Q: What chemical problem does this site on the target, an endonuclease from Bacteroidota, pose for a nanobody? The target sequence, possibly one domain of the protein, is: MSHYVYIIQSLIDFSFYKGYSADPVKRLKQHNEGDCHYSSTKTPWKLVYVELCNSKPEALKREKALKKYSHAQIENLIASSKNIIRKFISN
The starting nanobody is: EVQLVESGGGLVQAGGSLGLSCSASGLTISIESMGWYRQAPGKQREFVARINTSGKTYYADTVKGRFTISRDNAKNTVYLQMNSLKPEDTAVYYCSSIGLFGEVYWGQGTLVTVSS

Backbone model:
């Protein structure tokens, strides 16, 4: 089972949301359906960052750390070689 | 080609009502997350209402109890009924679709002006 941390960006206010999932694309769909209370008013969301973690505990630690990153730190992360988003975007 | 065409905008007095329609072609609204957004001059586009693929509805706090989103799958059309309108509701209203993989389409917008 794969353990990913992911970041999505609101197309309305450009804020970031950080999460953990085994399936970041399915999680994006859930956010855009409005099924996630804290993200429902900022749809549409787009997937901007995916990082593979070695284990669930490591992924949860990484998610927690990413929630403390500044907006600028997140932008740098998105542009970095750690970002494996190309494996998840078909277009 | 996907097209979303809004209609029903216009001038209305505060306290009044107005119904918006969004006619879709090139996609099937029952399998998309459909929504209404608005943008007032000089402001960011903001969420108004959504009807998702399961038919569940969501509203911005500023419009709850006054606005109702609905759809007619046979006509491939989404509606926004706006009641108890306020000058603060003045904006260009946009219909939007969000596909399974996050692909987003926007309509051209319809202007709603609420006079005091």
């Amino acid at each position: 089972m794969s353990h990913y941390v992911y970041i999505i960006q609101s197309l309305i206010d450009f804020s970031f949301y950080k999460g953990y999932s085994a399936d970041p694309v399915k999680r994006l769909k859930q956010h855009n359906e409005g099924d996630c209370h804290y993200s429902s008013t900022k749809t549409p969301w787009k997937l901007v960052y995916v990082e593979l973690c070695n284990s669930k505990p490591e992924a949860l630690k990484r998610e927690k750390a990413l929630k403390k990153y500044s907006h600028a730190q997140i932008e740098n992360l998105i542009a970095s070689s750690k970002n494996i988003i190309r494996k998840f975007i078909s277009n | 080609e996907v097209q979303l065409v809004e209609s029903g905008g216009g001038l209305v007095q505060a306290g009044g009502s107005l119904g918006l329609s969004c006619s879709a072609s090139g996609l099937t609204i029952s399998i998309e997350s459909m929504g209404w957004y608005r943008q007032a001059p000089g402001k960011q586009r903001e969420f108004v209402a959504r009807i998702n693929t399961s038919g569940k509805t969501y509203y911005a706090d500023t419009v709850k109890g006054r606005f109702t989103i609905s759809r007619d799958n046979a006509k491939n059309t989404v509606y926004l009924q706006m009641n108890s309108l306020k000058p603060e509701d003045t904006a260009v209203y946009y219909c939007s679709s969000i596909g399974l993989f996050g692909e987003v389409y926007w309509g051209q917008g319809t202007l709603v002006t609420v006079s005091s």

A: The site is a patchwork. Nonpolar side chains (L11, I12, V25, L28, P44, I89) lie close to acids (D13, E33, D35), a lysine (K29) and polar residues such as N32, T41 and T43. A binder has to bury greasy surface there without leaving charges unpaired. All the structures below, and all the verdicts on binding, are calculated; no experiment stands behind them. Residues are numbered straight along each chain, not by an antibody scheme.

Q: Where does the starting nanobody touch it?

A: In the model, framework residues Y37, Q44, F47 and W106 lie along target I12, D13, T41, T43 and P44. The CDR2 residues R50, N52, T53 and Y58 face target E33, G34, D35 and T43. In CDR3, I98, L100, F101 and V104 cover target N32, P44, K29, V25 and L11, while S33 in CDR1 hydrogen-bonds to the backbone of target N32. This is the first working design. Each variant is built on the working design of the moment and replaces it only if predicted to bind better.

Q: The first variant is N52->V + Y58->H + I98->V. N52 hydrogen-bonds to target D35 and the backbone of target E33, Y58 lies against G34 and hydrogen-bonds to D35, and I98 packs against N32 and P44. What happens?

A: This variant is expected to be a weaker binder than the starting nanobody, which stays the working design. The model gives no reliable placement for the three new side chains. Two mutations alter polar contacts and the third trims a nonpolar side chain, so the cause can't be pinned to one of them.

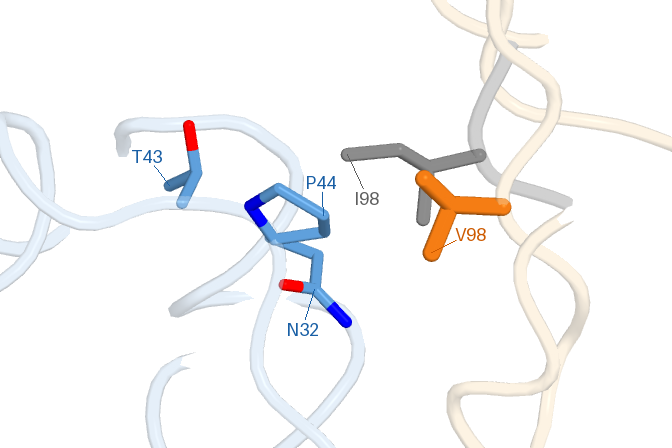
Close-up of I98->V with target N32, T43 and P44; the old side chain is gray, the new one orange and the target's residues blue. Throughout, dashed lines are the polar contacts of just the one model drawn; the discussion ignores those that don't recur across predictions.

Q: Now N52->T + Y58->H, again on the starting nanobody, with I98 left alone. The same CDR2 contacts with target E33, G34 and D35 are at stake. Does that change the verdict?

A: No, a weaker binder is expected here too, and the working design stands. Neither T52 nor H58 can be placed with confidence. Y58->H is common to both variants so far, which makes the loss of tyrosine's large aromatic ring a suspect, though not a proven cause.

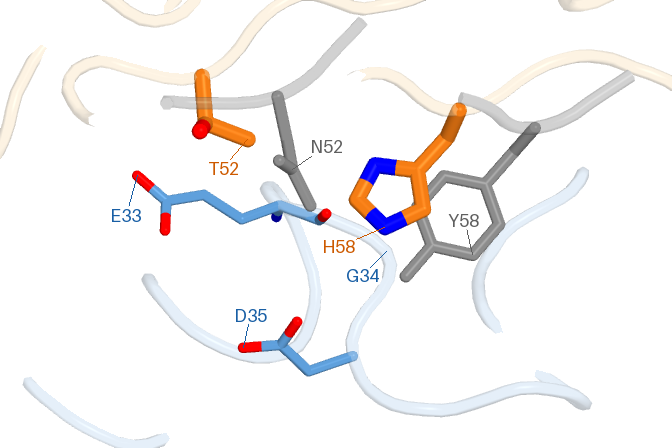
Close-up of N52->T and Y58->H with target E33, G34 and D35.

Q: Take a single mutation, I98->E. In the working design I98 is a nonpolar CDR3 side chain resting on target N32 and P44. How does an acid fare there?

A: The prediction is for a much weaker binder, so I98 stays. The new glutamate has no dependable position in the model. A likely reason is that a charged side chain pays a high price for giving up water beside nonpolar P44.

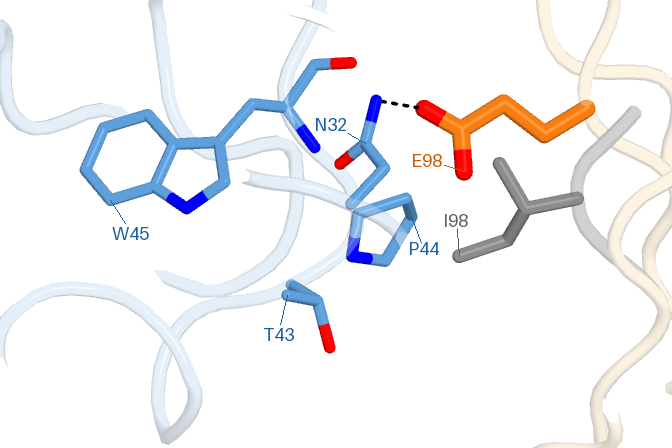
Close-up of I98->E with target N32, T43, P44 and W45.

Q: Next is R50->G + L100->V. R50 lies against target E33 and hydrogen-bonds to T43; L100 packs on K29. What does the pair do?

A: Binding is expected to be far weaker, and the working design is unchanged. Neither replacement settles into a trustworthy pose. Glycine removes the positive charge that faces E33, a plausible cost, but the pair doesn't show how much L100->V adds.

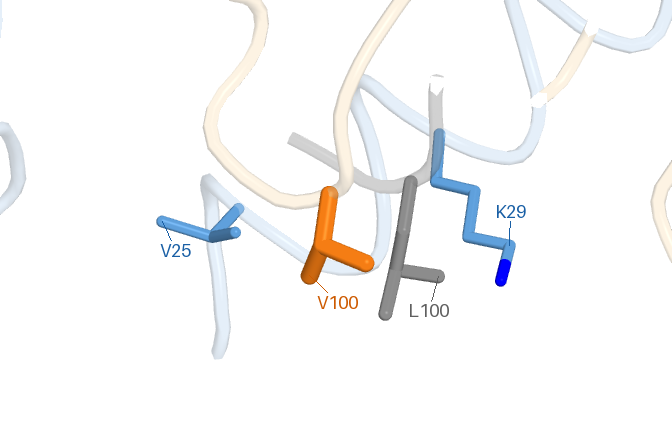
Close-up of L100->V with target V25 and K29.

Q: The following variant is R50->S + S96->G + G102->D. R50 has the contacts just described, S96 has no lasting contact with the target, and G102 only grazes L28 and N32. Is this any different?

A: It too is predicted to be a much weaker binder, and it is set aside. The model can't position the new residues reliably. Serine is neutral and short, so the charge opposite E33 is again missing; the new acid at 102 may also matter, and the variant can't separate them.

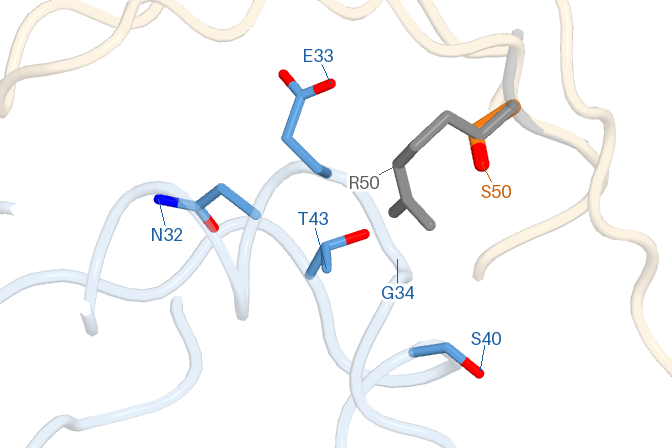
Close-up of R50->S, laid onto the earlier design's pose, with target N32, E33, G34, S40 and T43.

Q: Then comes N52->V + Y58->N. As before, N52 bonds to D35 and the backbone of E33, and Y58 touches G34 and D35. What is the outcome?

A: This variant is expected to be a stronger binder, and both mutations enter the working design. V52 packs on target E33, while N58 only brushes E33 and G34. Hydrogen bonds from S33 and T53 disappear as well, so the contacts don't explain the gain. One possibility is that fewer polar groups have to shed water, but the two mutations aren't separated.

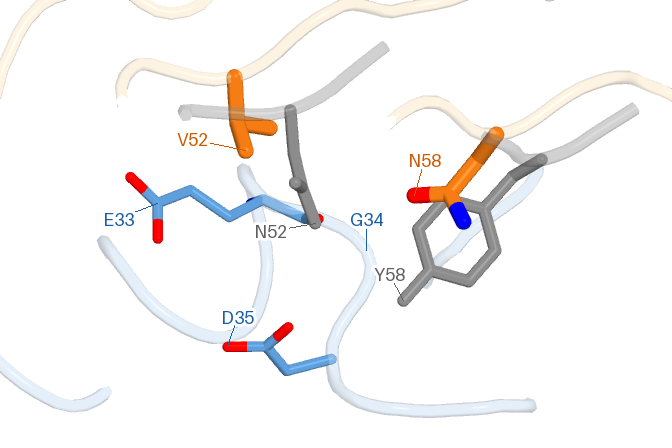
Close-up of N52->V and Y58->N with target E33, G34 and D35.

Q: On that new working design, the next variant is I98->M + L100->Q. I98 still packs on target N32 and P44, and L100 now reaches V25 as well as K29. How does it do?

A: Much weaker binding is predicted, so both residues stay as they were. Neither new side chain has a confident placement. Glutamine puts a polar group where leucine met nonpolar V25, which may hurt, though the methionine could share the blame.

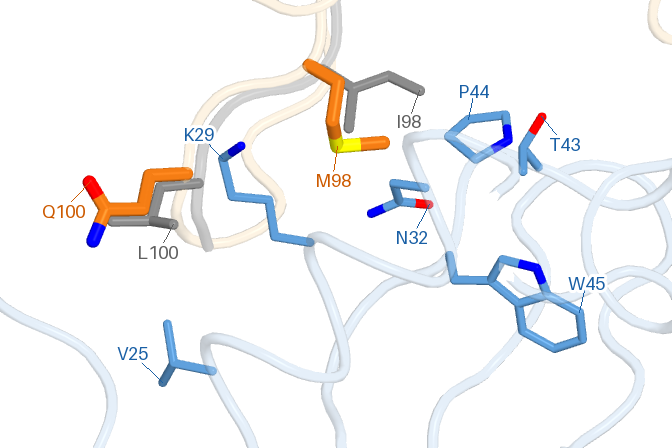
Close-up of I98->M and L100->Q with target V25, K29, N32, T43, P44 and W45.

Q: Now R50->N by itself. R50 packs on target E33 and hydrogen-bonds to T43 and to the backbone of S40. Can another polar residue stand in?

A: Not according to the prediction, which is a far weaker binder; R50 is kept. N50 has no well-defined position. Asparagine can hydrogen-bond but carries no charge, so the likely loss is the attraction to E33, along with arginine's reach.

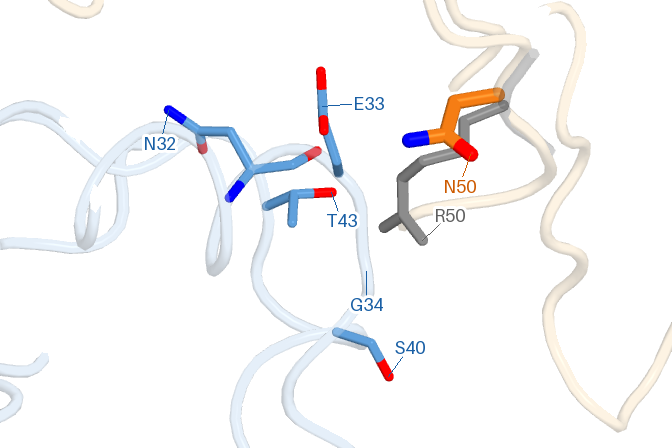
Close-up of R50->N with target N32, E33, G34, S40 and T43.

Q: What about G102->L alone? G102 makes only light contact with target L28, N32, W45 and K46.

A: The variant is expected to bind much more weakly, and glycine remains. The leucine can't be placed with confidence. Since glycine has no side chain, the probable problem is bulk: leucine needs space that this close approach may not offer.

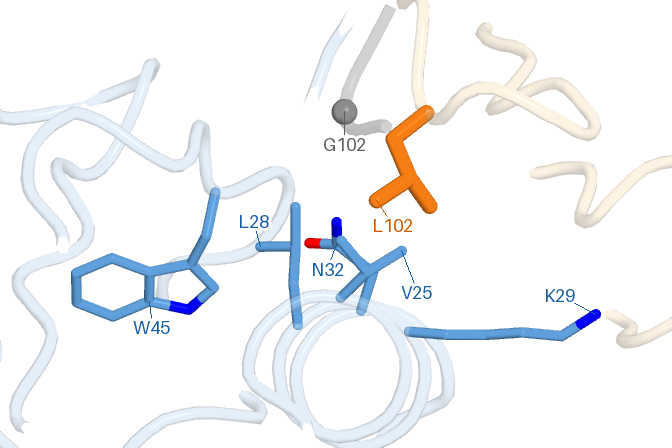
Close-up of G102->L with target V25, L28, K29, N32 and W45.

Q: Position 50 again, this time R50->H. The arginine's contacts with target E33, S40 and T43 are unchanged. Is histidine close enough?

A: Seemingly not: a much weaker binder is predicted, and the working design keeps R50. The model is unsure where H50 goes. Histidine is shorter and mostly uncharged at neutral pH, so it probably answers E33 less well.

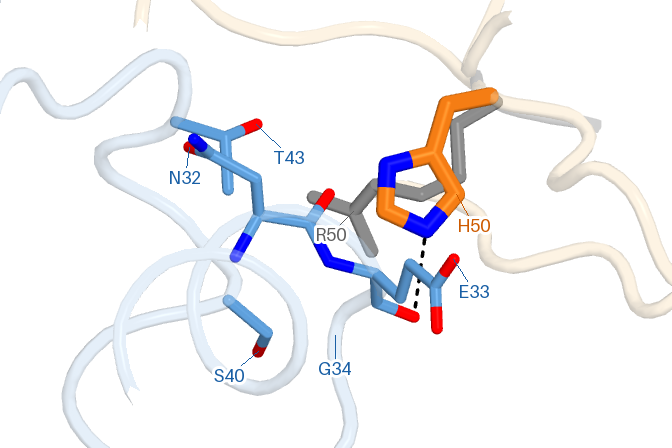
Close-up of R50->H with target N32, E33, G34, S40 and T43.

Q: The next variant is S33->A + G102->S. In the working design S33 just touches target N32, and G102 skims L28, N32, W45 and K46. What do these two small changes do?

A: Small as they look, they are expected to make a far weaker binder, and neither is kept. Neither residue gets a reliable pose. Even serine adds a side chain where glycine has none, which may crowd the contact, but S33->A can't be ruled out as the cause.

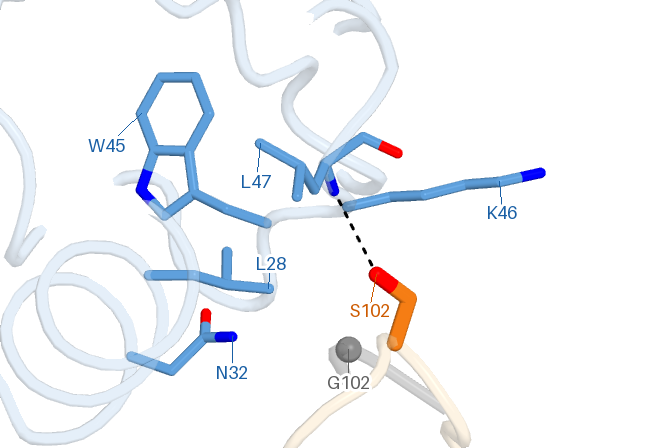
Close-up of G102->S with target L28, N32, W45, K46 and L47.

Q: Two aromatics come next: I98->Y + F101->Y. I98 packs on target N32 and P44, F101 on V25 and I89. Does the site accept them?

A: The model expects much weaker binding, so I98 and F101 both stay. No dependable position emerges for either tyrosine. At 98 a tyrosine is far larger than isoleucine and may not fit against P44, though the pair leaves the share of each mutation open.

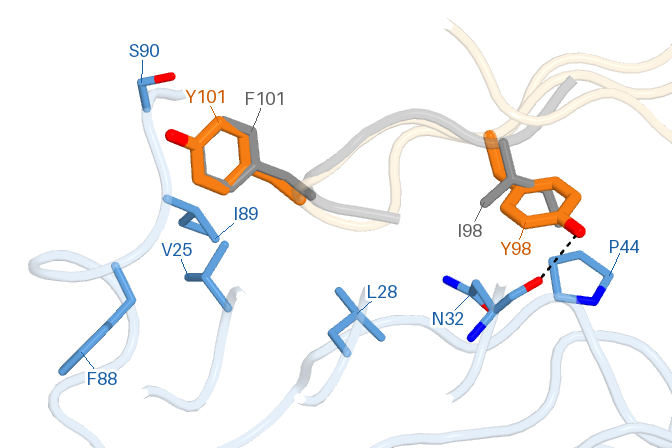
Close-up of I98->Y and F101->Y with target V25, L28, N32, P44, F88, I89 and S90.

Q: Then V52->Y + F101->L. V52 packs on target E33, and F101 sits against V25 and I89. What follows?

A: A far weaker binder is predicted, and the working design holds. Both new side chains lack a confident placement. Tyrosine is much bulkier than valine and leucine gives up an aromatic ring; either could be costly, and nothing here tells them apart.

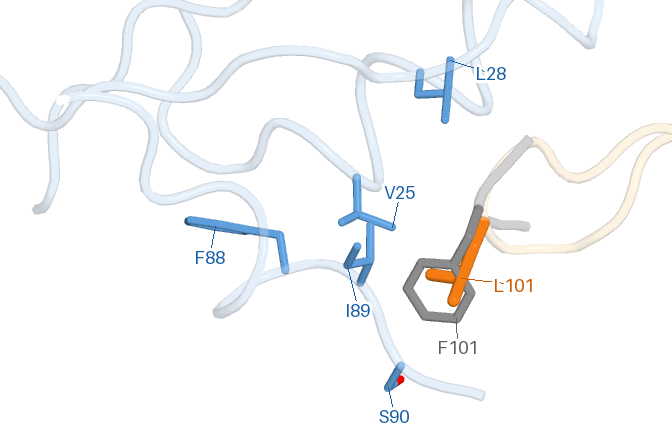
Close-up of F101->L with target V25, L28, F88, I89 and S90.

Q: A subtler test is V52->T, one mutation with almost no change in size. V52 packs on target E33. Does the swap matter?

A: It does: the variant is expected to be a weaker binder, if not drastically so, and V52 stays. T52 still packs on E33, and R50 even gains a hydrogen bond to the backbone of target N32, so the contacts don't account for the loss. Threonine's added polarity is the likeliest reason.

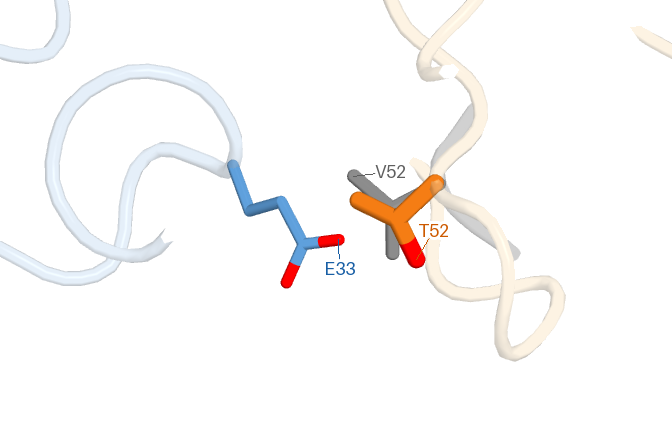
Close-up of V52->T with target E33.

Q: Now E32->Y + S33->T + F101->R. E32 has no lasting contact with the target, S33 just meets N32, and F101 packs on V25 and I89. How does this triple variant fare?

A: Stronger binding is predicted, and all three mutations join the working design. R101 hydrogen-bonds to the backbone of target F88, T33 lightly touches N32 and E33, and Y32 still has no steady contact. L100 loses its contact with V25. Arginine's polar reach may help, but the gain belongs to the trio, not to any one member.

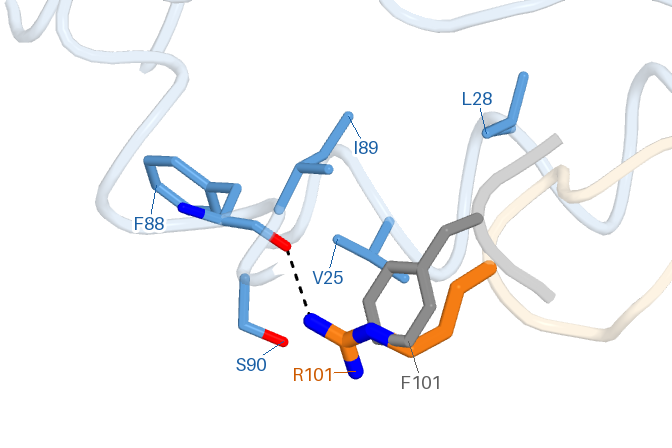
Close-up of F101->R with target V25, L28, F88, I89 and S90.

Q: With those in place, the next variant is L100->A alone. L100 now packs only on target K29. What does shortening it do?

A: The shorter side chain is expected to make a stronger binder, and A100 enters the working design. It still packs on K29. Leucine's extra nonpolar bulk probably earns little beside a charged lysine, so a smaller residue can serve.

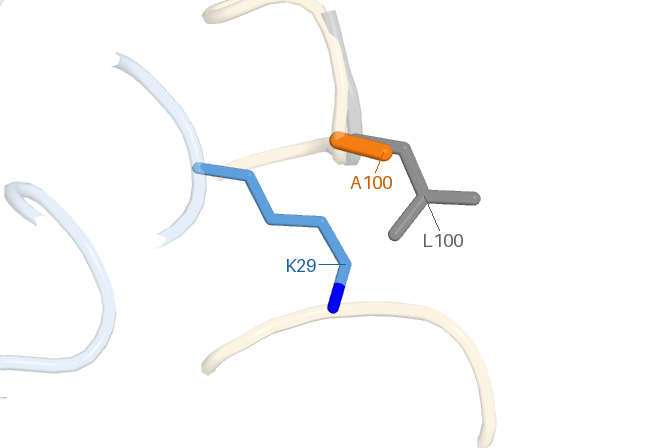
Close-up of L100->A with target K29.

Q: Last, T33->E + I98->L + V104->Y. T33 brushes target N32 and E33, I98 packs on N32 and P44, and V104 on L11 and P44. What is the verdict?

A: Much weaker binding is expected, so none of the three is adopted. The model places none of them reliably. The binder's new acid at 33 would sit near the target's own E33, where like charges repel, but the other two mutations may contribute.

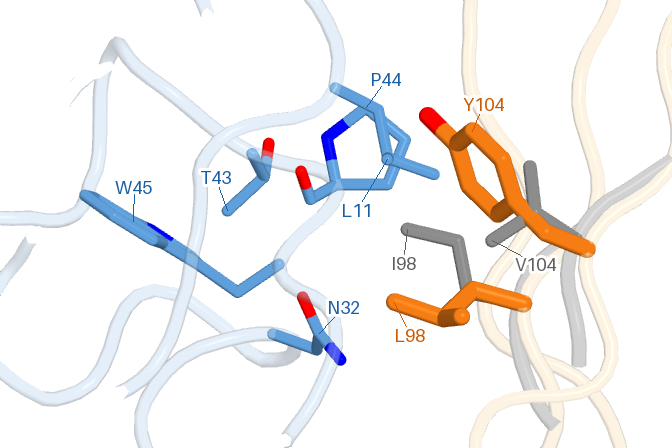
Close-up of I98->L and V104->Y, laid onto the earlier design's pose, with target L11, N32, T43, P44 and W45.

Q: So which design comes out on top?

A: The working design after L100->A, which is predicted to bind far better than the starting nanobody. It carries E32->Y, S33->T, N52->V, Y58->N, L100->A and F101->R. Its sequence is: EVQLVESGGGLVQAGGSLGLSCSASGLTISIYTMGWYRQAPGKQREFVARIVTSGKTNYADTVKGRFTISRDNAKNTVYLQMNSLKPEDTAVYYCSSIGARGEVYWGQGTLVTVSS

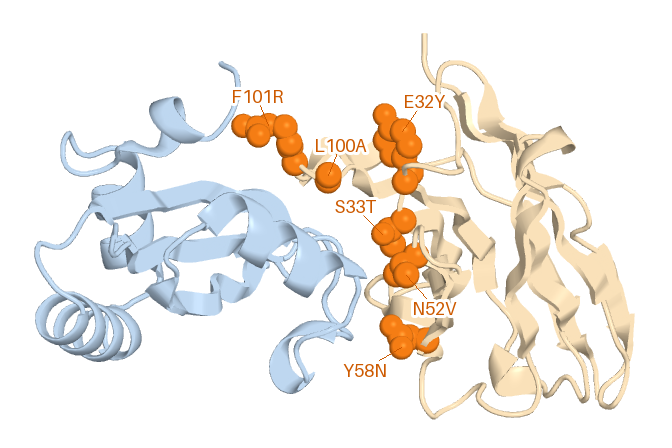
The whole final complex, with the target pale blue, the binder pale orange and the side chains that differ from the start shown as orange spheres.

Q: What does this target want from a binder?

A: The predictions favor a long, positively charged side chain at 50, facing target E33 and within reach of T43 and S40. Asparagine and histidine each fail there alone, and glycine and serine fail in company. At 52 they favor a compact nonpolar residue against E33: valine beats threonine directly, though its original gain came together with N58. Histidine at 58 appears only in weaker variants, always with other mutations.

In CDR3, isoleucine at 98 is the safest choice against N32 and P44. An acid there is clearly disfavored; valine, leucine, methionine and tyrosine also fared badly, but never alone. Position 100 suits a small alanine beside K29. Glycine is best kept at 102, since leucine alone is heavily penalized and serine and aspartate fail in combinations. Arginine at 101, bonded to the backbone of F88, looks promising, but its benefit is tied up with Y32 and T33.

Some contacts are modelled but little tested. Y37, Q44, F47 and W106 cover I12, D13, T41, T43 and P44, and K56 forms a salt bridge with D35; none of these was varied. V104 packs on L11 and P44, and its only replacement, tyrosine, came in a failed triple. The predictions favor leaving all of these in place, keeping positive charge opposite the acids, and avoiding new acids or added bulk where CDR3 meets the target.